# Nanobody variants against a CRM domain-containing protein

The nanobody covered a surface of helices, loops and a little strand on its target, a CRM domain-containing protein from Bacillota, where hydrophobic side chains lay among charged ones. No binder described here was made or assayed; all structures and binding effects are predictions.

Target sequence: MLTGKQKSELRGIAQTRKPLFQMGKDAISENLIKTISDSLEAHELVKVSLLKTCAITANEAAVTISAATHSEVVQVIGRTFTLYRRSKKNKLGL

Starting nanobody: EVQLVESGGGLVQPGGSLRLSCAASGFTFSHYLMSWVRQAPGKGLEWIGRILLLGTTKYNPSLKSLVTISRDNSKNTLYLQMNSLRAEDTATYYCAREPPEGGFSELDFDIWGQGTTVTVSS

Predicted structure:
Amino acid sequence: MLTGKQKSELRGIAQTRKPLFQMGKDAISENLIKTISDSLEAHELVKVSLLKTCAITANEAAVTISAATHSEVVQVIGRTFTLYRRSKKNKLGL
Amino acid sequence: EVQLVESGGGLVQPGGSLRLSCAASGFTFSHYLMSWVRQAPGKGLEWIGRILLLGTTKYNPSLKSLVTISRDNSKNTLYLQMNSLRAEDTATYYCAREPPEGGFSELDFDIWGQGTTVTVSS
Repeated sequence: MLTGKQKSELRGIAQTRKPLFQMGKDAISENLIKTISDSLEAHELVKVSLLKTCAITANEAAVTISAATHSEVVQVIGRTFTLYRRSKKNKLGL
Repeated sequence: EVQLVESGGGLVQPGGSLRLSCAASGFTFSHYLMSWVRQAPGKGLEWIGRILLLGTTKYNPSLKSLVTISRDNSKNTLYLQMNSLRAEDTATYYCAREPPEGGFSELDFDIWGQGTTVTVSS
């Protein structure tokens, strides 16, 4: 579980991170979950944006995908959300 | 005109301590993860450690007992405190800025300083 300072560190880093994924009309699939999980292992901090065609809210997508990938929601801002999961390498050192 | 300028190097006796500084200019220092790296004469680059935006650090395990990294975002300055120095700590010490993209290796930096030389000798 992330401490308040750790979340603050991650939110600051997220400010300059580009979204790695865009979600559109399609439902959340197992393939999407696997791809996001692989990206979390590689990068630890992953930002996702929702296209206007997306049927669910950023908050709902964040809750669903964080549960499926065993990650933590760092923030939800507008049509974006950011997830964090510690990798085996512990790249950020949290 | 992004610059990192290290200072504080010099001659120090074994067992001594030294604090290096890295002055940053031309970018918003408080938005970047920063690292220290060293290179002993005739050797490859050795990563020392990283500091996150609010002071959380990760160190090379082989150097953890010898070094402390800190930053002062209000002064745009990165610091390396070194203690109990040994002859094998003789090296050129560099500060480096991590690229704004995430998920980086320990030596994947987009801006480097020119380095400051530390010599540990009697």

Numbering is sequential along each chain and follows no antibody scheme. Initially, binder CDR2 supplied most contacts, around target Glu9 and the target's C-terminal loop. Each mutant was made from, and compared with, the working design, meaning the best nanobody up to that point.

## 1. Gly103→Thr and Phe109→Leu

In binder CDR3, Gly103 grazed target Lys91, while Phe109 had no lasting target contact. Relative to the working design, this pair of changes was predicted to strongly disfavor complex formation. The mutant could not be placed reliably, leaving the cause unresolved.

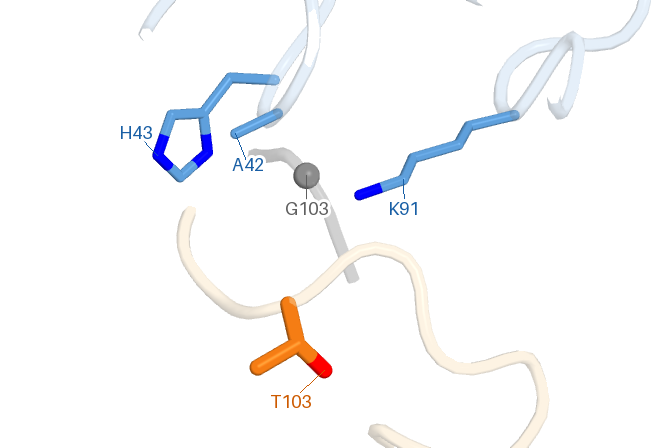
Gly103→Thr overlaid on the earlier pose near target Ala42, His43 and Lys91, with the old side chain gray, the new one orange and target residues blue. Each close-up shows one of several predicted models, with close polar atoms joined by dashes; the text goes by what most predictions agree on, which may be fewer bonds.

## 2. Arg50→Lys and Leu53→Val

In binder CDR2, Arg50 hydrogen-bonded to the backbone of target Lys91. Binder Leu53 rested against target Gly12 and Ile13, its backbone bonding to Glu9. Of the two, the working design was by far the better predicted binder. No dependable binding mode emerged; either shorter side chain may have fallen short of its partners.

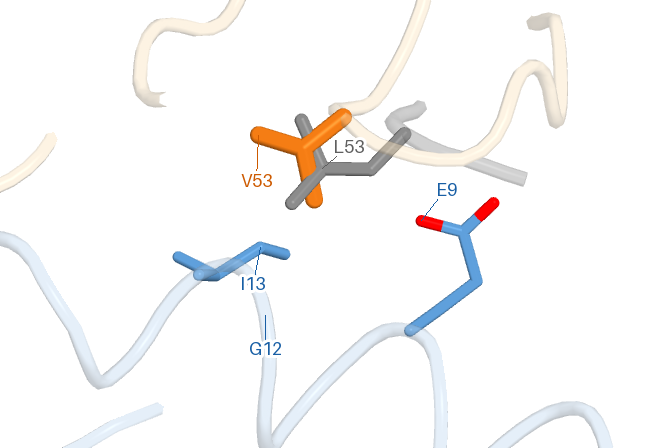
Leu53→Val beside target Glu9, Gly12 and Ile13.

## 3. Leu52→Asp and Gly103→Gln

Binder Leu52, in CDR2, lay against target Glu9, Leu92 and Leu94, and binder Gly103 brushed target Lys91. The changes were evaluated for their effect on binding, and the computed call was highly unfavorable. The complex was poorly defined. Aspartate would plausibly be ill suited beside leucines and a glutamate, although its effect was not isolated.

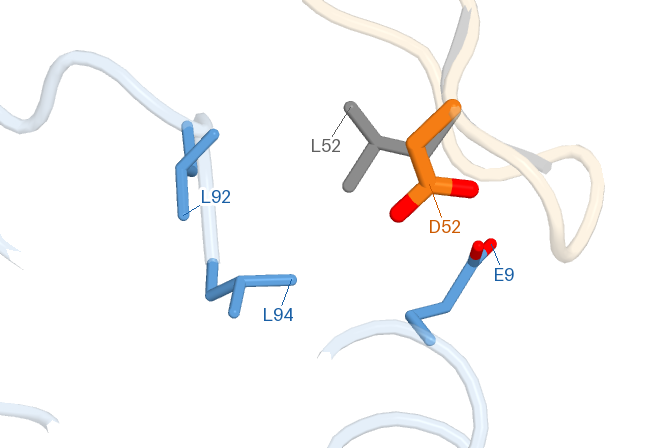
Leu52→Asp superimposed on the earlier pose, with target Glu9, Leu92 and Leu94.

## 4. Glu101→Asn and Gly103→Thr

Binder Glu101 and Gly103, both in CDR3, made only glancing contact with target Arg17 and Lys91, respectively. The mutant registered a large predicted improvement in binding and became the working design.

Asn101 hydrogen-bonded to the backbone of target Lys18, and the Thr103 backbone bonded to target Lys91. Target Arg17 gained a bond from the binder's Gly102 backbone and packing from its Phe104, while binder Lys58 settled against target Asn90. CDR3 therefore seemed better seated as a whole. Neither change could be credited alone, but Thr103, also present in mutant 1, was evidently acceptable in this combination.

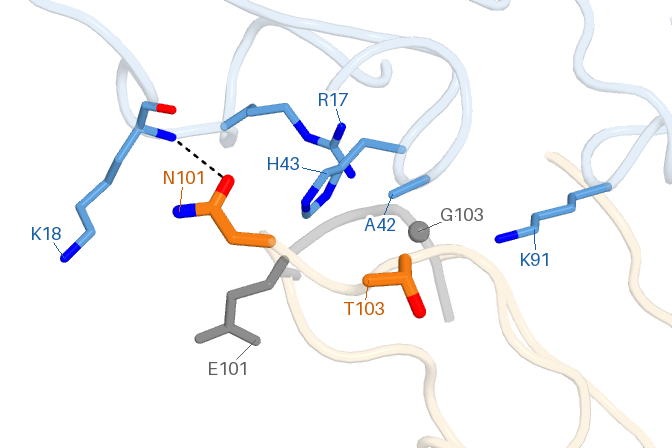
Glu101→Asn and Gly103→Thr with target Arg17, Lys18, His43 and Lys91.

## 5. Arg50→Met and Leu54→Pro

Binder Arg50 bonded to the target's Lys91 backbone. Leu54, in CDR2, touched target Ser8 and Glu9 and bonded to the latter through its backbone. Per the model, these changes probably impaired recognition severely. No credible pose was found. Methionine's side chain and proline's backbone both lack a hydrogen-bond donor, so either could have been responsible.

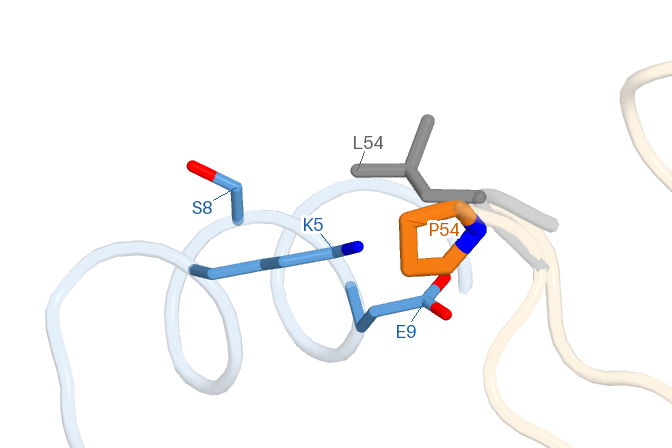
Leu54→Pro overlaid on the earlier pose, with target Lys5, Ser8 and Glu9.

## 6. His31→Lys

Binder His31, in CDR1, scarcely reached target Thr16. Predicted binding under this change was improved, and Lys31 joined Asn101 and Thr103 in the working design. The lysine hydrogen-bonded to target Gln15, although binder Lys58 lost its packing against target Asn90. The longer, flexible side chain probably reached a partner that histidine could not.

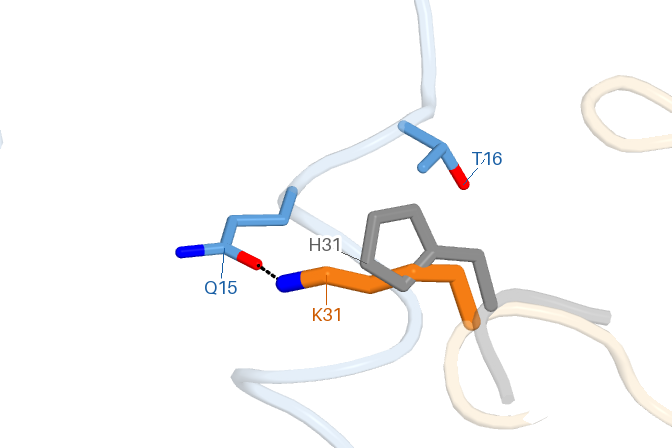
His31→Lys beside target Gln15 and Thr16.

## 7. Lys58→Phe

Binder Lys58, in CDR2, hydrogen-bonded to the backbone of target Lys89 and Asn90 and leaned on Gly93. Relative to the working design, phenylalanine seemed to disfavor the modelled complex. The ring met target Lys91, Leu92 and Gly93, but the hydrogen bonds vanished, and binder Leu52 lost contact with target Leu92 and Leu94. The new packing apparently did not repay those losses.

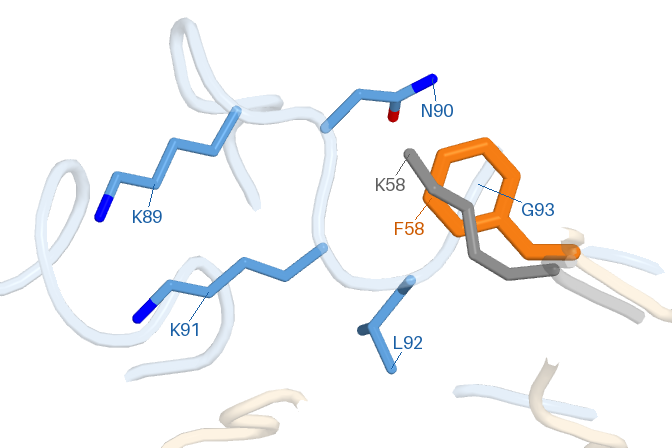
Lys58→Phe beside target residues Lys89 through Gly93.

## 8. Leu54→Asn and Gly55→Asn

Both CDR2 residues bonded to target Glu9 through their backbones, and the leucine also lay against target Ser8 and Glu9. Between mutant and working design, the latter was expected to bind far better. The mutant's placement was uncertain. Replacing glycine may have distorted the turn around Glu9, though the loss of leucine could also have mattered.

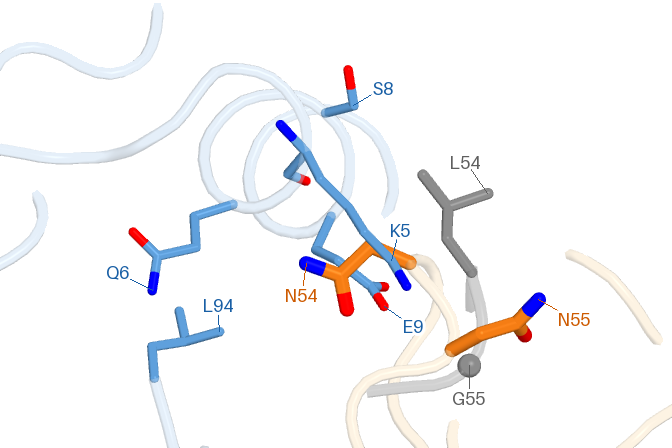
Leu54→Asn and Gly55→Asn mapped onto the earlier pose, near target Lys5, Ser8, Glu9 and Leu94.

## 9. Leu54→Ala and Phe104→Tyr

Binder Leu54 covered target Ser8 and Glu9, while Phe104, in CDR3, nestled among target Ile13, Arg17, His43, Leu45, Lys91 and Leu92. On evaluation, the predicted effect on binding was very unfavorable.

Ala54 kept its contacts with target Glu9 but lost Ser8. Tyr104 hydrogen-bonded to target Arg17 and the His43 backbone but left Ile13 and Leu45. The backbone bond of binder Gly102 moved from target Arg17 to His43, and binder Lys58 gained packing against target Asn90 and Lys91. The hydroxyl may have drawn the ring out of its hydrophobic seat, although alanine could have contributed.

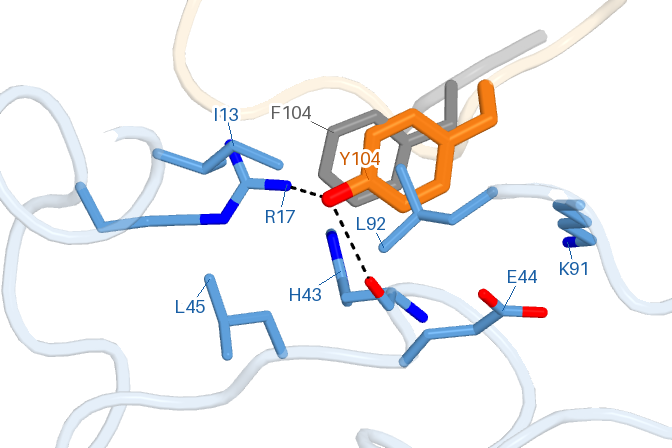
Phe104→Tyr among target Ile13, Arg17, His43, Leu45, Lys91 and Leu92.

## 10. Phe104→Arg

Binder Phe104, whose partners included target Ile13, Leu45 and Leu92, was here changed alone. The result was a large regression in predicted binding. No trustworthy complex was obtained, presumably because a charged group could not replace a nonpolar ring in this pocket, which target Arg17 and Lys91 also bordered.

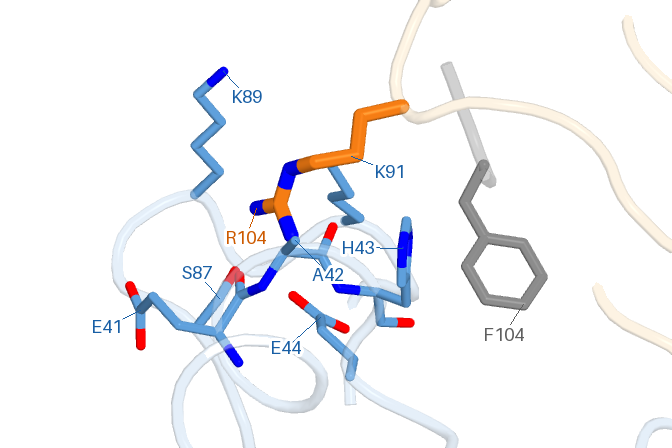
Phe104→Arg superimposed on the earlier pose, near target Glu41, His43, Glu44 and Lys91.

## 11. Thr57→Ala

Binder Thr57, in CDR2, only skimmed target Gly93. Per the model, alanine probably left recognition intact, and the change was not carried forward. Ala57 made no persistent contact, while binder Lys58 added packing against target Asn90 and Lys91. The threonine side chain likely contributed little to the interface.

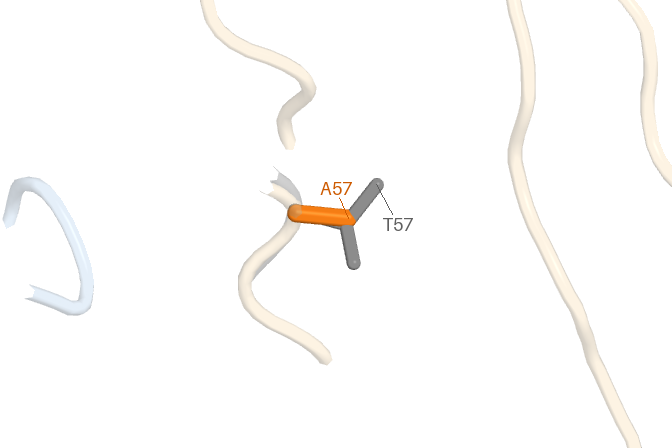
Thr57→Ala, with no target residue near enough to be drawn.

## 12. Leu54→Ile and Gly102→Asp

Binder Leu54 contacted target Ser8 and Glu9, and the backbone of CDR3 Gly102 bonded to target Arg17. Computed binding under these changes was greatly impaired. The mutant had no well-defined pose. A β-branched residue in CDR2 or the loss of glycine's flexibility in CDR3 could each have strained a contact loop.

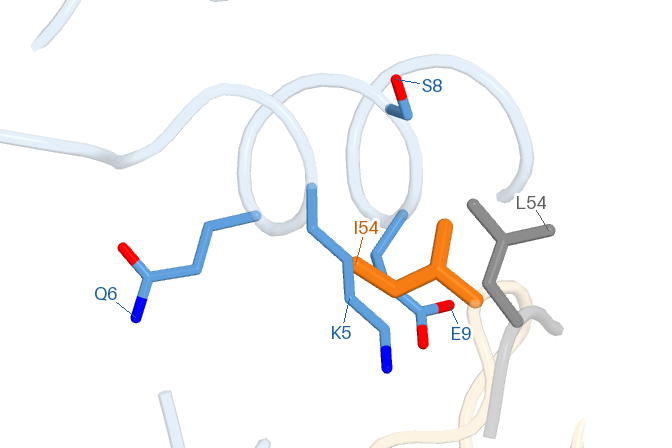
Leu54→Ile overlaid on the earlier pose, with target Lys5, Gln6, Ser8 and Glu9.

## 13. Leu54→Phe

Binder Leu54, lying over target Ser8 and Glu9, was replaced on its own. Relative to the working design, the change seemed to leave predicted complex formation unaffected, and leucine was retained. Phe54 reproduced both the packing and the backbone bond to target Glu9, suggesting room for another large nonpolar residue but no reward for extra bulk.

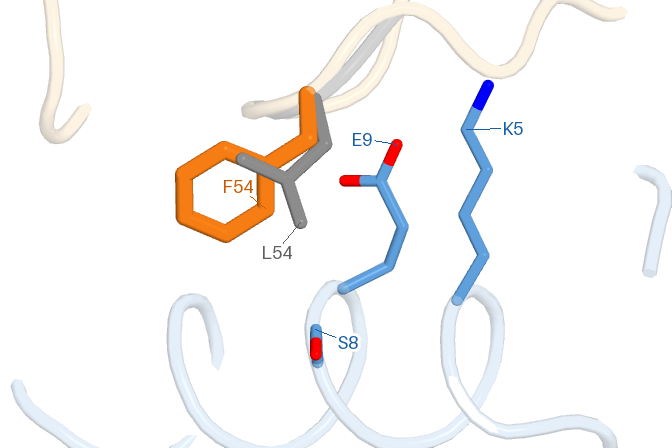
Leu54→Phe beside target Lys5, Ser8 and Glu9.

## 14. Leu52→Arg and Pro100→Lys

Binder Leu52 sat among target Glu9, Ile13, Leu92 and Leu94, and the backbone of CDR3 Pro100 bonded to target Arg17. The better predicted binder of the two, by a wide margin, was the working design. The mutant's orientation could not be established. Charge in a hydrophobic patch or a loosened CDR3 might explain the decline.

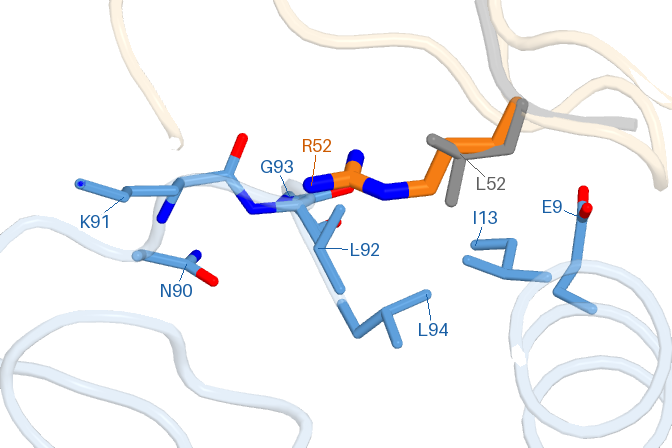
Leu52→Arg mapped onto the earlier pose, near target Glu9, Ile13, Leu92 and Leu94.

## 15. Leu52→Glu

This change affected only binder Leu52, the neighbor of target Glu9, Ile13, Leu92 and Leu94. Its effect on binding was assessed, and the prediction was strongly unfavorable. No reliable arrangement resulted. A carboxylate would probably be costly to bury and be repelled by target Glu9, consistent with the other mutants that put charge here.

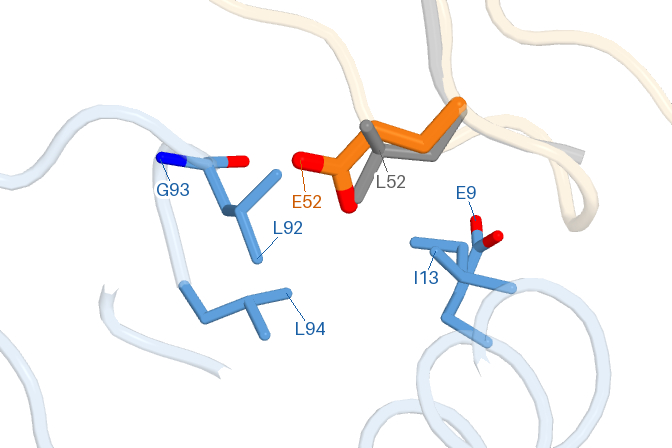
Leu52→Glu superimposed on the earlier pose, near target Glu9, Ile13, Leu92 and Leu94.

## 16. Leu33→Phe and Phe109→Val

Binder Leu33, in CDR1, touched target Ile13, whereas binder Phe109 had no consistent target partner. The pair registered as a predicted regression from the working design. Phe33 reached target Leu92 as well as Ile13, and Val109 stayed unengaged. However, binder Leu52 lost target Leu94, and binder Thr103 lost target His43. The larger ring may have crowded its neighbors, or Phe109, also replaced in mutant 1, may have supported CDR3 internally.

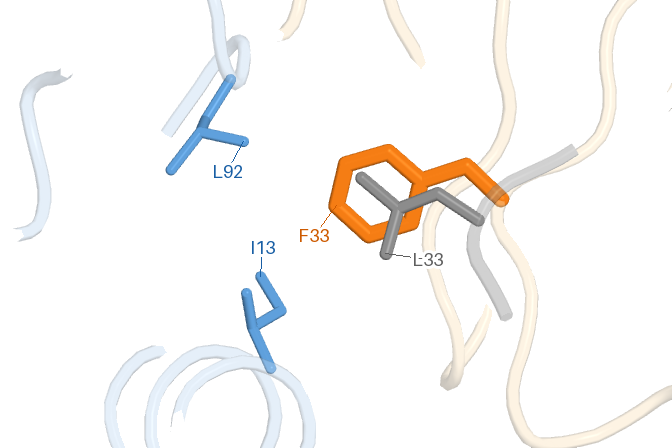
Leu33→Phe beside target Ile13 and Leu92.

## 17. Leu54→Arg and Asn101→Asp

Binder Leu54 rested on target Ser8 and Glu9, while binder Asn101 lay against target Lys18 and bonded to its backbone. Modelled binding under these changes was impaired. Arg54 kept the Glu9 contacts and exchanged packing for a hydrogen bond at target Ser8. Asp101 retained the Lys18 contacts, and binder Leu52 lost target Leu94. These modest shifts did not clearly explain the outcome.

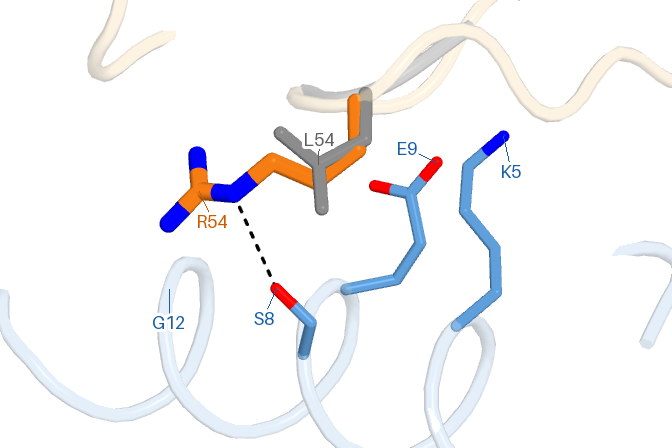
Leu54→Arg beside target Lys5, Ser8, Glu9 and Gly12.

## The resulting design and the target's preferences

The best design overall was mutant 6, carrying His31→Lys, Glu101→Asn and Gly103→Thr. It was predicted to bind far better than the start, and its interface was modelled with confidence.

Final nanobody: EVQLVESGGGLVQPGGSLRLSCAASGFTFSKYLMSWVRQAPGKGLEWIGRILLLGTTKYNPSLKSLVTISRDNSKNTLYLQMNSLRAEDTATYYCAREPPNGTFSELDFDIWGQGTTVTVSS

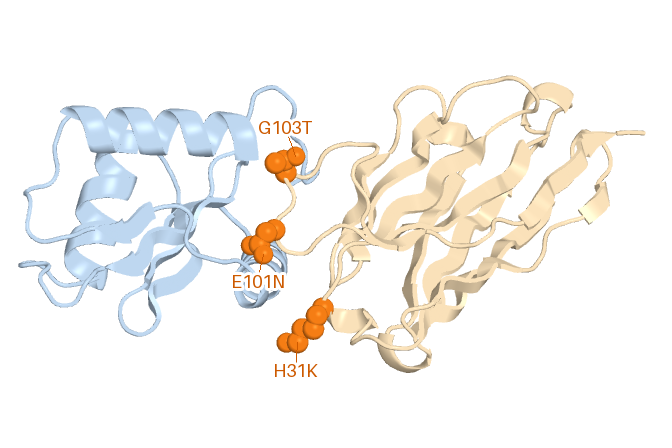
The final complex, with the target pale blue, the binder pale orange and side chains that differ from the start as orange spheres.

The predictions favored a nonpolar center, with binder Leu33, Leu52, Leu53 and Phe104 together covering target Ile13, Leu45, Leu92 and Leu94. Single changes supported this most directly at Leu52 and Phe104. Binder position 54 accepted leucine or phenylalanine, and position 57 tolerated alanine.

Around that center, they favored hydrogen bonds. The binder backbone from Leu53 through Thr56, together with the Thr56 hydroxyl, held target Glu9, and the long donors Arg50 and Lys58 reached the target's C-terminal backbone. Binder Lys31 engaged target Gln15, while CDR3, with the small polar pair Asn101 and Thr103, bonded to target Arg17, Lys18 and Lys91, largely through its backbone.

The predictions argued against charge at binder positions 52 and 104 and against trading Lys58 for an aromatic ring. With less certainty, because the changes were paired, they also disfavored tyrosine at 104, small or polar residues at 54, and replacement of binder Arg50, Gly55, Gly102 or Phe109.